The target is a bacterial methylmalonyl-CoA epimerase, with the sequence: MIDALDHIAIAVPNIDDAIQNWQRKTGAQVTHREHVAAQGVYVAFLALADFRIELIAPDSDSSSVAKFLEKRGPGLHHIAIKSQNGQELLDELANKDTKLINSTLRPGAENTMVGFAHPSAFDGVLVEIVEHPGAKGE

The starting design is a 69-residue minibinder: SKKTKKEELEEYEKEAEELMKEGEEEAEEYLEENGEGEDNLEEAKDIIDDYEYMAGLILMQIDSWLQNN

Predicted structure:
């Protein structure tokens, strides 16, 4: 049960430059910023219409995102689909023989519960399933 | 949930490790099917790198959660 697109994630070389660029060009506003030091990344979410843009940038040349940028350049990293019943959606995908990275939702950023489908399942696109806090009570 | 923070981290780490193992296996299969010429060795490395990007993304989720809880 897919409710909507939650975000499109984009790898960028510099988080502040990308925030300014998106804000200036689209009027999108930052709703969340975070430095995930253990993974060497800066993250920013920008509200855009009914979904968000996630910007992911390296904090140093040794970050995994820096390797992504070196190999592929700036651009699309993954997409995320939100669901009020994320575990039910994962189970439905598994019943359709979808290759999942995790079969059970796990805690993630912003106190969400998350799961991921392997990119081979969606034509090379890494797809995240995200359930936001409070979804179960609806 | 009955899981502790340590248990959640361990499960994420296991999933990341499994992804890396899958990448190594896929790269080996690629080389077995195509041979070990220089272009094919680079493609095998690209396969492994793609799994590293995925592993990094899933670990980012747990590390974000841990630093905020």
């Amino acid at each position: 049960m897919i409710d909507a697109l939650d975000h499109i994630a984009i790898a960028v070389p510099n988080i502040d430059d990308a925030i300014q660029n998106w804000q200036r060009k689209t009027g999108a506003q930052v709703t969340h910023r975070e430095h995930v030091a253990a993974q060497g990344v800066y993250v920013a979410f920008l509200a855009l219409a009914d979904f968000r843009i996630e910007l992911i940038a390296p904090d140093s040349d040794s970050s995994s995102v820096a390797k992504f940028l070196e190999k592929r350049g700036p651009g699309l990293h993954h997409i995320a689909i939100k669901s009020q019943n994320g575990q039910e959606l994962l189970d439905e995908l598994a019943n359709k023989d979808t290759k999942l990275i995790n079969s059970t939702l796990r805690p993630g950023a912003e106190n969400t519960m998350v799961g991921f489908a392997h990119p081979s399942a969606f034509d090379g696109v890494l797809v995240e399933i995200v359930e936001h806090p409070g979804a179960k009570g609806e | 949930s009955k899981k502790t923070k340590k248990e959640e981290l361990e499960e994420y780490e296991k999933e990341a490790e499994e992804l890396m193992k899958e990448g190594e296996e896929e790269a080996e299969e690629y080389l077995e099917e195509n041979g070990e010429g220089e272009d094919n060795l680079e493609e095998a490395k690209d396969i492994i790198d793609d799994y590293e990007y995925m592993a990094g993304l899933i670990l980012m989720q747990i590390d974000s959660w841990l630093q905020n809880n």

The binder sits on the target with two helices. The first runs past the target's Arg106, Pro107, Ile101 and Lys99. The second lays the binder's Leu57, Ile58 and Met60 against the target's strands, and its polar end hydrogen-bonds to the target's Glu34.

All structures and binding outcomes here are computer predictions, not measurements. Each round modifies the template, meaning the best design so far.

## Round 1

E15D shortens a helix 1 glutamate that forms a salt bridge with the target's Arg106. Swapped into the template, it boosts predicted binding and is carried forward. Asp15 keeps the bridge and also rests against the target's Ile101, so the shorter acid may fit more snugly.

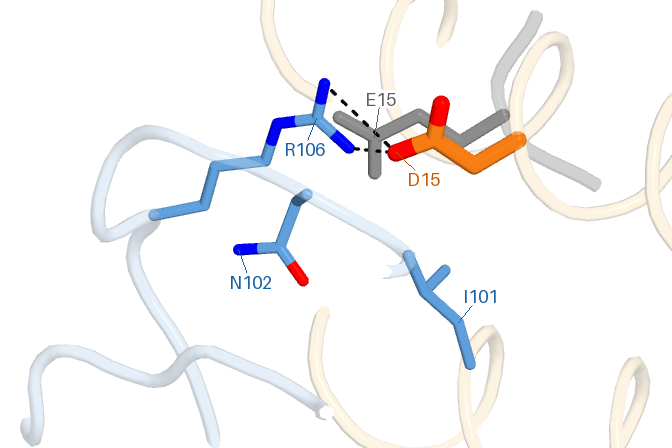
E15D beside the target's Ile101 and Arg106, with the old side chain gray, the new one orange and target residues blue. In every panel, a dashed line is a polar contact in that particular model; the discussion ignores those that don't recur across predictions.

## Round 2

M60F replaces a helix 2 methionine lying against the target's Val36, Gln39, Val41 and Val43. If it were made, binding would probably be severely compromised, so Met60 stays. The ring keeps the valines and reaches the target's Ala109 but loses Gln39, and the binder's Gln61 loses a backbone hydrogen bond to Ala109. This patch may need a flexible chain more than a rigid ring.

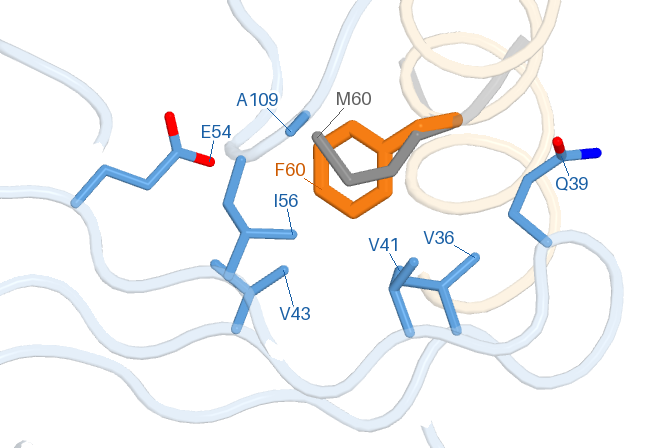
M60F among the target's Val36, Gln39, Val41, Val43 and Ala109.

## Round 3

Y53E removes a helix 2 ring that contacts the target's Ser64, Val65, Phe68 and His77. With it, predicted binding holds steady, and the template is unchanged. Glu53 touches only Phe68 but hydrogen-bonds to its backbone, which may offset the lost packing.

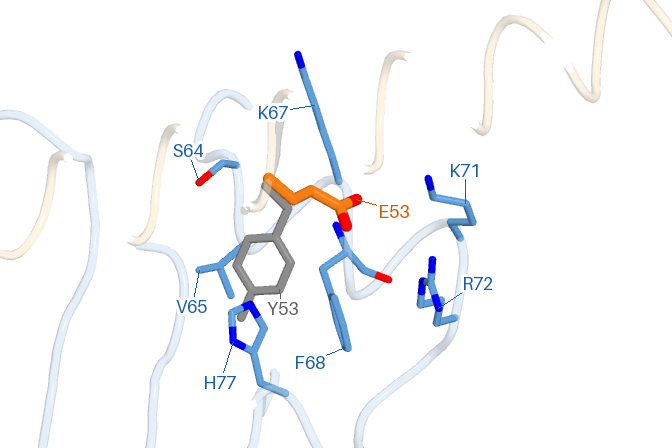
Y53E near the target's Ser64, Val65, Phe68 and His77.

## Round 4

E8Y replaces a helix 1 glutamate resting on the target's Pro107. The predicted effect is negligible, and the substitution is not adopted here. Tyr8 covers the target's Arg106 as well as Pro107, but the added contact brings no clear benefit in this template.

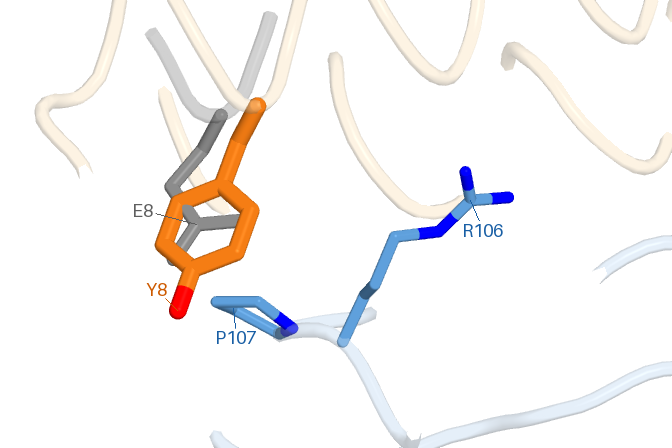
E8Y beside the target's Arg106 and Pro107.

## Round 5

Y53R puts a positive charge in place of the tyrosine that meets the target's Ser64, Val65, Phe68 and His77. The binder is expected to bind worse, and the substitution is dropped. Arg53 keeps Phe68 and His77 and hydrogen-bonds to the latter's backbone, but it lies near the target's Arg72. Repulsion would explain why this position tolerates glutamate better than arginine.

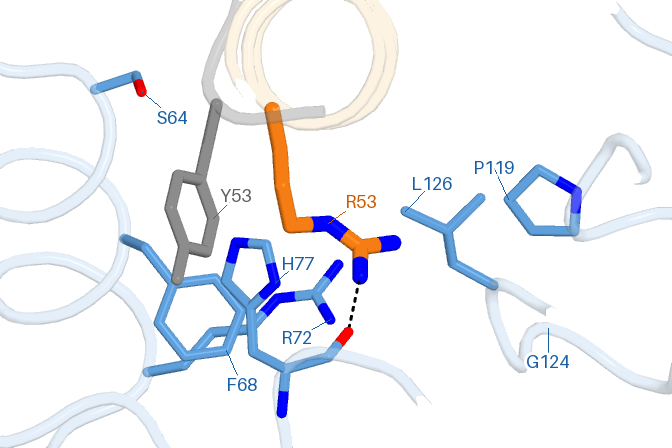
Y53R with the target's Phe68, Arg72 and His77.

## Round 6

E8D/L19I alters two helix 1 residues, which touch the target's Pro107 and Ile101 respectively. The pair seems to hurt predicted binding and is set aside. Both new residues keep those partners, though a few helix 2 contacts shift. Aspartate and isoleucine generally favor helices less than the residues they replace, but neither can be singled out as the cause.

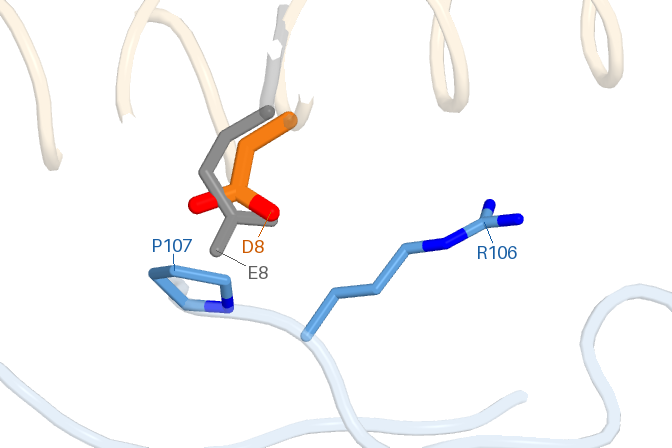
E8D next to the target's Arg106 and Pro107.

## Round 7

E22M replaces a helix 1 glutamate that forms a salt bridge with the target's Lys99 and a hydrogen bond with its His118. In the template, it sharply impairs predicted binding, so Glu22 remains. Met22 still leans on His118 but can make neither polar interaction, which suggests that the carboxylate is what matters.

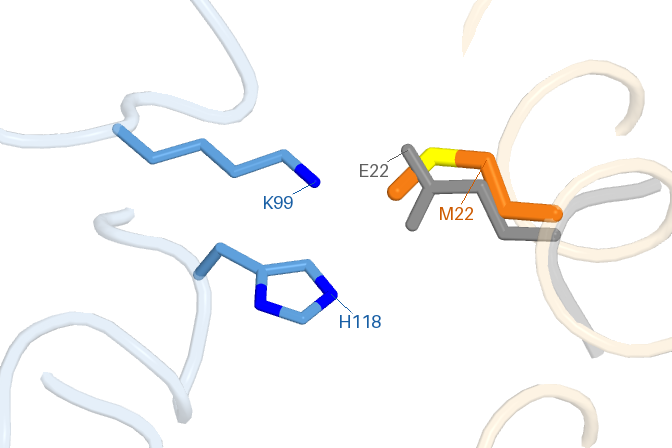
E22M facing the target's Lys99 and His118.

## Round 8

D49T changes a helix 2 aspartate that only grazes the target's Lys71. Binding would probably be untouched by it, and the template stands. Thr49 contacts the target's Lys67, while the binder's Glu42 pairs with Lys71. This edge of the interface appears to accommodate either arrangement.

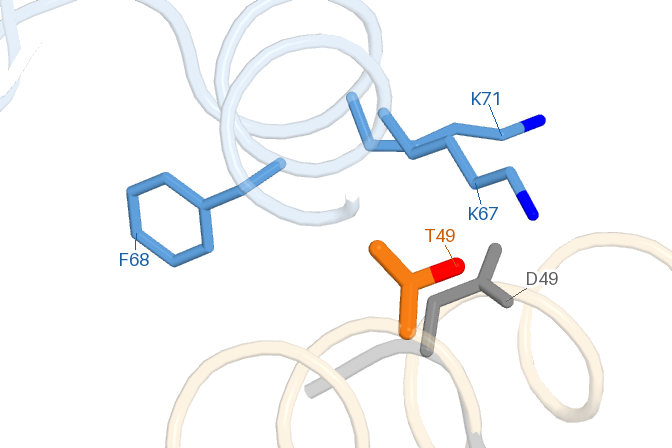
D49T near the target's Lys67 and Lys71.

## Round 9

Y53E/L57F combines two helix 2 substitutions. The tyrosine contacts the target's Ser64, Val65, Phe68 and His77, and the leucine its His77 and His78. With both, predicted binding improves, and this design becomes the template.

Phe57 keeps both histidines and adds the target's Ile56, Phe116 and Leu126. Glu53 hydrogen-bonds to His77 and still touches the target's Ser64 and Phe68. Since Y53E alone made little difference, the gain probably comes from the ring filling a largely hydrophobic pocket, although it may depend on having Glu53 alongside.

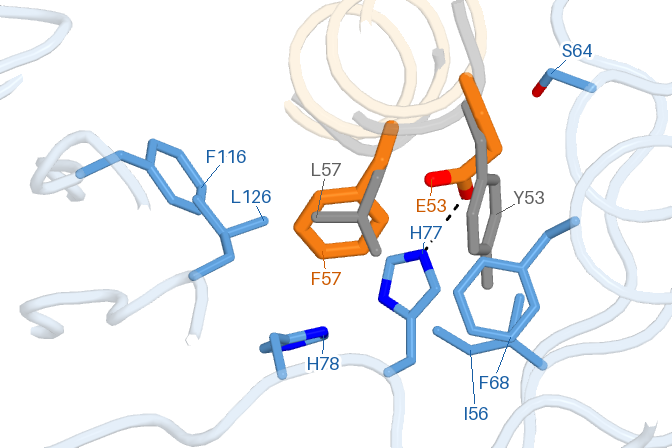
Y53E/L57F with the target's Ile56, Phe68, His77, His78, Phe116 and Leu126.

## Round 10

M54L/I58W replaces a helix 2 methionine on the target's Pro119 and Leu126 and a nearby isoleucine on its Phe116. The prediction is strongly unfavorable, and neither is kept. Leu54 adds the target's Ile101, and Trp58 spreads onto its Ile101, Asn102 and Arg106. Meanwhile the binder's Glu22 loses the target's His118, and the binder's Glu52 loses a salt bridge to the target's Lys67. Crowding could be displacing these polar contacts, though the two substitutions cannot be judged separately.

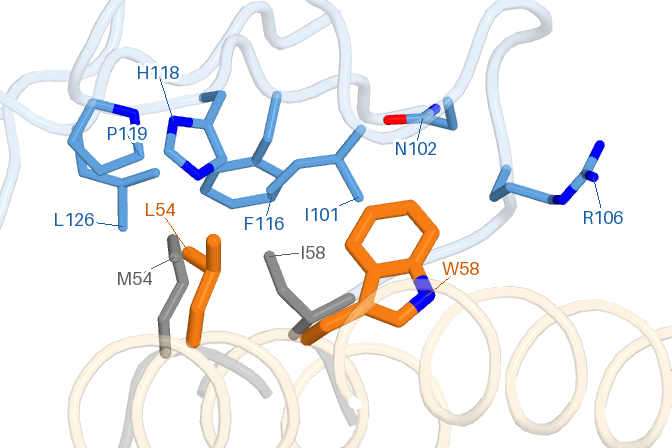
M54L/I58W among the target's Ile101, Arg106, Phe116, Pro119 and Leu126.

## Round 11

Y12Q removes a helix 1 ring that lies on the target's Arg106 and hydrogen-bonds to the backbone of its Pro107. The resulting design is modelled as a weaker binder, so Tyr12 stays. Gln12 makes both of the same contacts, leaving no obvious explanation. A flat ring may simply support the arginine better.

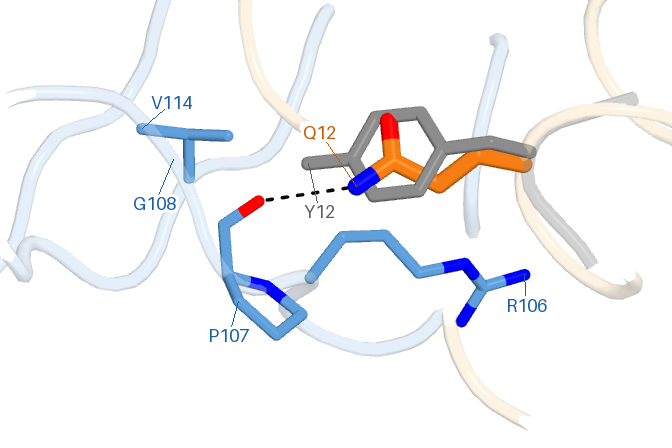
Y12Q beside the target's Arg106 and Pro107.

## Round 12

F57Q puts a polar amide in place of the binder's ring among the target's Ile56, His77, His78, Phe116 and Leu126. The change seems to hurt in the prediction, and Phe57 is retained. Gln57 loses Ile56 and Phe116, the same residues that leucine failed to reach before round 9. This supports the idea that the pocket prefers a large nonpolar group.

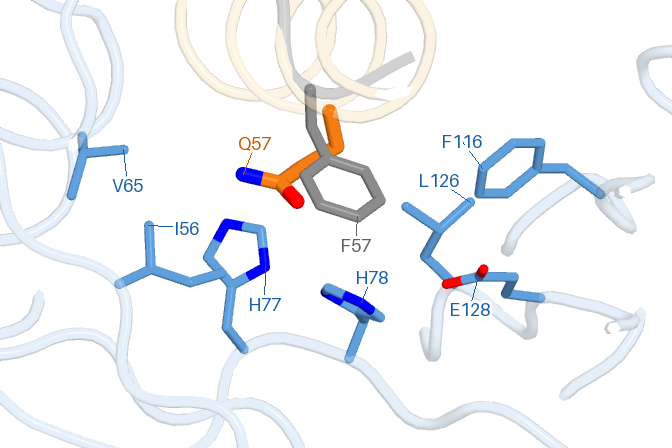
F57Q among the target's Ile56, His77, His78, Phe116 and Leu126.

## Round 13

D46Q neutralizes a helix 2 aspartate that touches the target's Lys71 and shares a backbone hydrogen bond with it. The swap does not appreciably alter predicted binding and is not carried forward. Gln46 keeps the contact without the hydrogen bond, so neither that bond nor the charge looks essential.

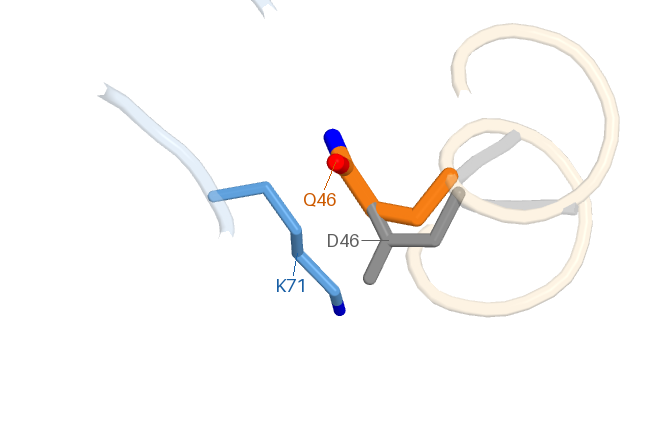
D46Q next to the target's Lys71.

## Round 14

D46Y places an aromatic ring at the same binder position, where aspartate meets the target's Lys71. If it were made, binding would probably stay about the same, and the template keeps Asp46. Tyr46 preserves both the contact and the backbone hydrogen bond. The site appears indifferent to side-chain type.

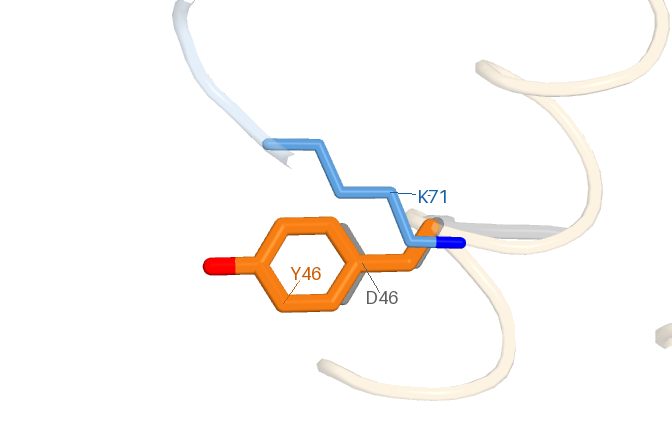
D46Y next to the target's Lys71.

## Round 15

Y51F removes the hydroxyl from a helix 2 tyrosine that rests against the target's His118. Predicted binding holds steady, and Tyr51 stays. Phe51 hardly reaches the histidine, which implies that this contact contributes little.

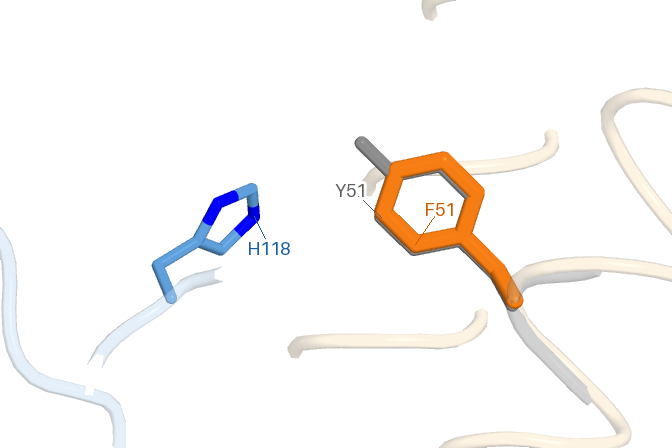
Y51F near the target's His118.

## Round 16

E8Y returns, now in the template carrying Glu53 and Phe57, where the binder's Glu8 still rests on the target's Pro107. The prediction is favorable, and Tyr8 joins the template. The ring covers the target's Arg106 and Pro107, while the binder's Glu11 gives up its salt bridge to Arg106. Tyr8 has the same partners as in round 4, so its contacts do not explain the different result. The benefit may depend on the rest of the design.

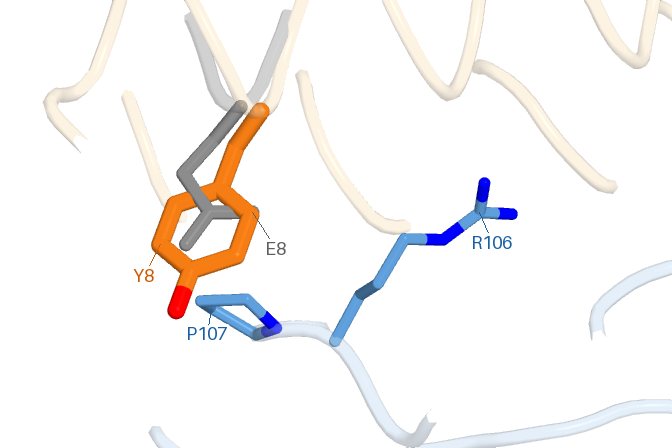
E8Y with the target's Arg106 and Pro107.

## Round 17

D15K reverses the charge of the binder's aspartate that touches the target's Ile101 and pairs with its Arg106. It is expected to make the design bind worse, and Asp15 remains. Lys15 loses Ile101 and sets a positive charge beside Arg106. The binder's Glu11 regains its bridge to that arginine, but apparently cannot make up for the lost attraction and added repulsion.

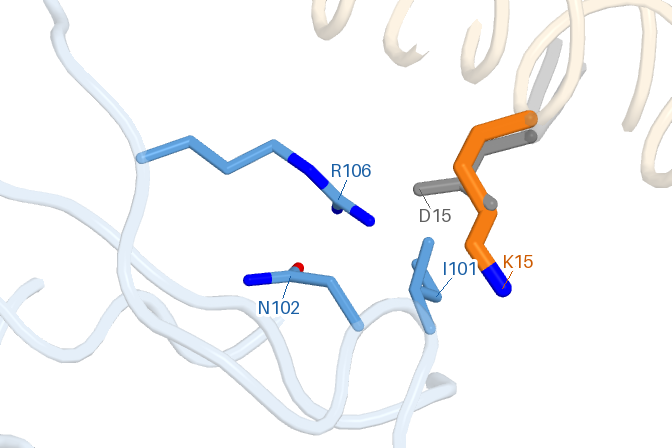
D15K beside the target's Ile101 and Arg106.

## Round 18

E28K reverses the charge of a helix 1 glutamate with no lasting target contact. It seems to do nothing to predicted binding and is not adopted. Lys28 also stays clear of the target, which is the likely reason.

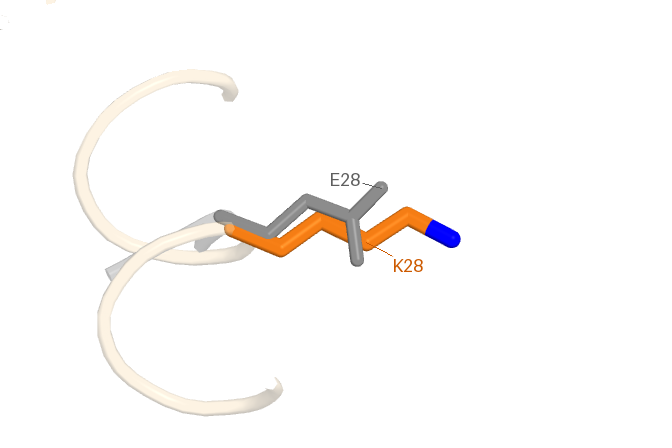
E28K, with no target residue close enough to be drawn.

## The final design

The best design is that of round 16, carrying E8Y/E15D/Y53E/L57F. Its predicted binding is much better than that of the starting design, and its interface is modelled with confidence.

Its sequence is: SKKTKKEYLEEYEKDAEELMKEGEEEAEEYLEENGEGEDNLEEAKDIIDDYEEMAGFILMQIDSWLQNN

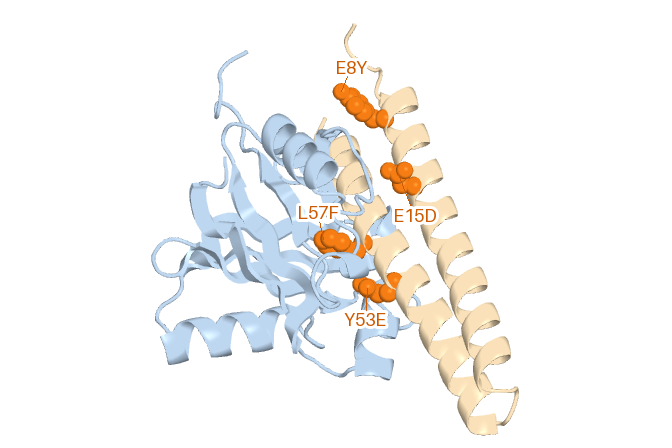
The final complex, with the target pale blue, the binder pale orange and the side chains that differ from the start shown as orange spheres.

## What the target wants

On the binder's helix 2, the predictions favor phenylalanine at position 57, in the pocket formed by the target's Ile56, His77, His78, Phe116 and Leu126. Position 60 prefers flexible methionine against the target's valines, and position 53 accepts glutamate or tyrosine.

On helix 1, they favor glutamate at position 22 for the target's Lys99 and His118, and aspartate at 15 for its Arg106. Tyrosine at 12, and at 8 in the later template, suits the target's Arg106 and Pro107. Binder positions 28, 46, 49 and 51 tolerate the substitutions tried.

The predictions disfavor positive charge at binder positions 15 and 53, which face target arginines, and loss of the acid at 22. They also argue against glutamine at 12 or 57, phenylalanine at 60, and the pairs M54L/I58W and E8D/L19I. Touching more of the target does not by itself improve predicted binding, and the existing polar interactions appear worth protecting.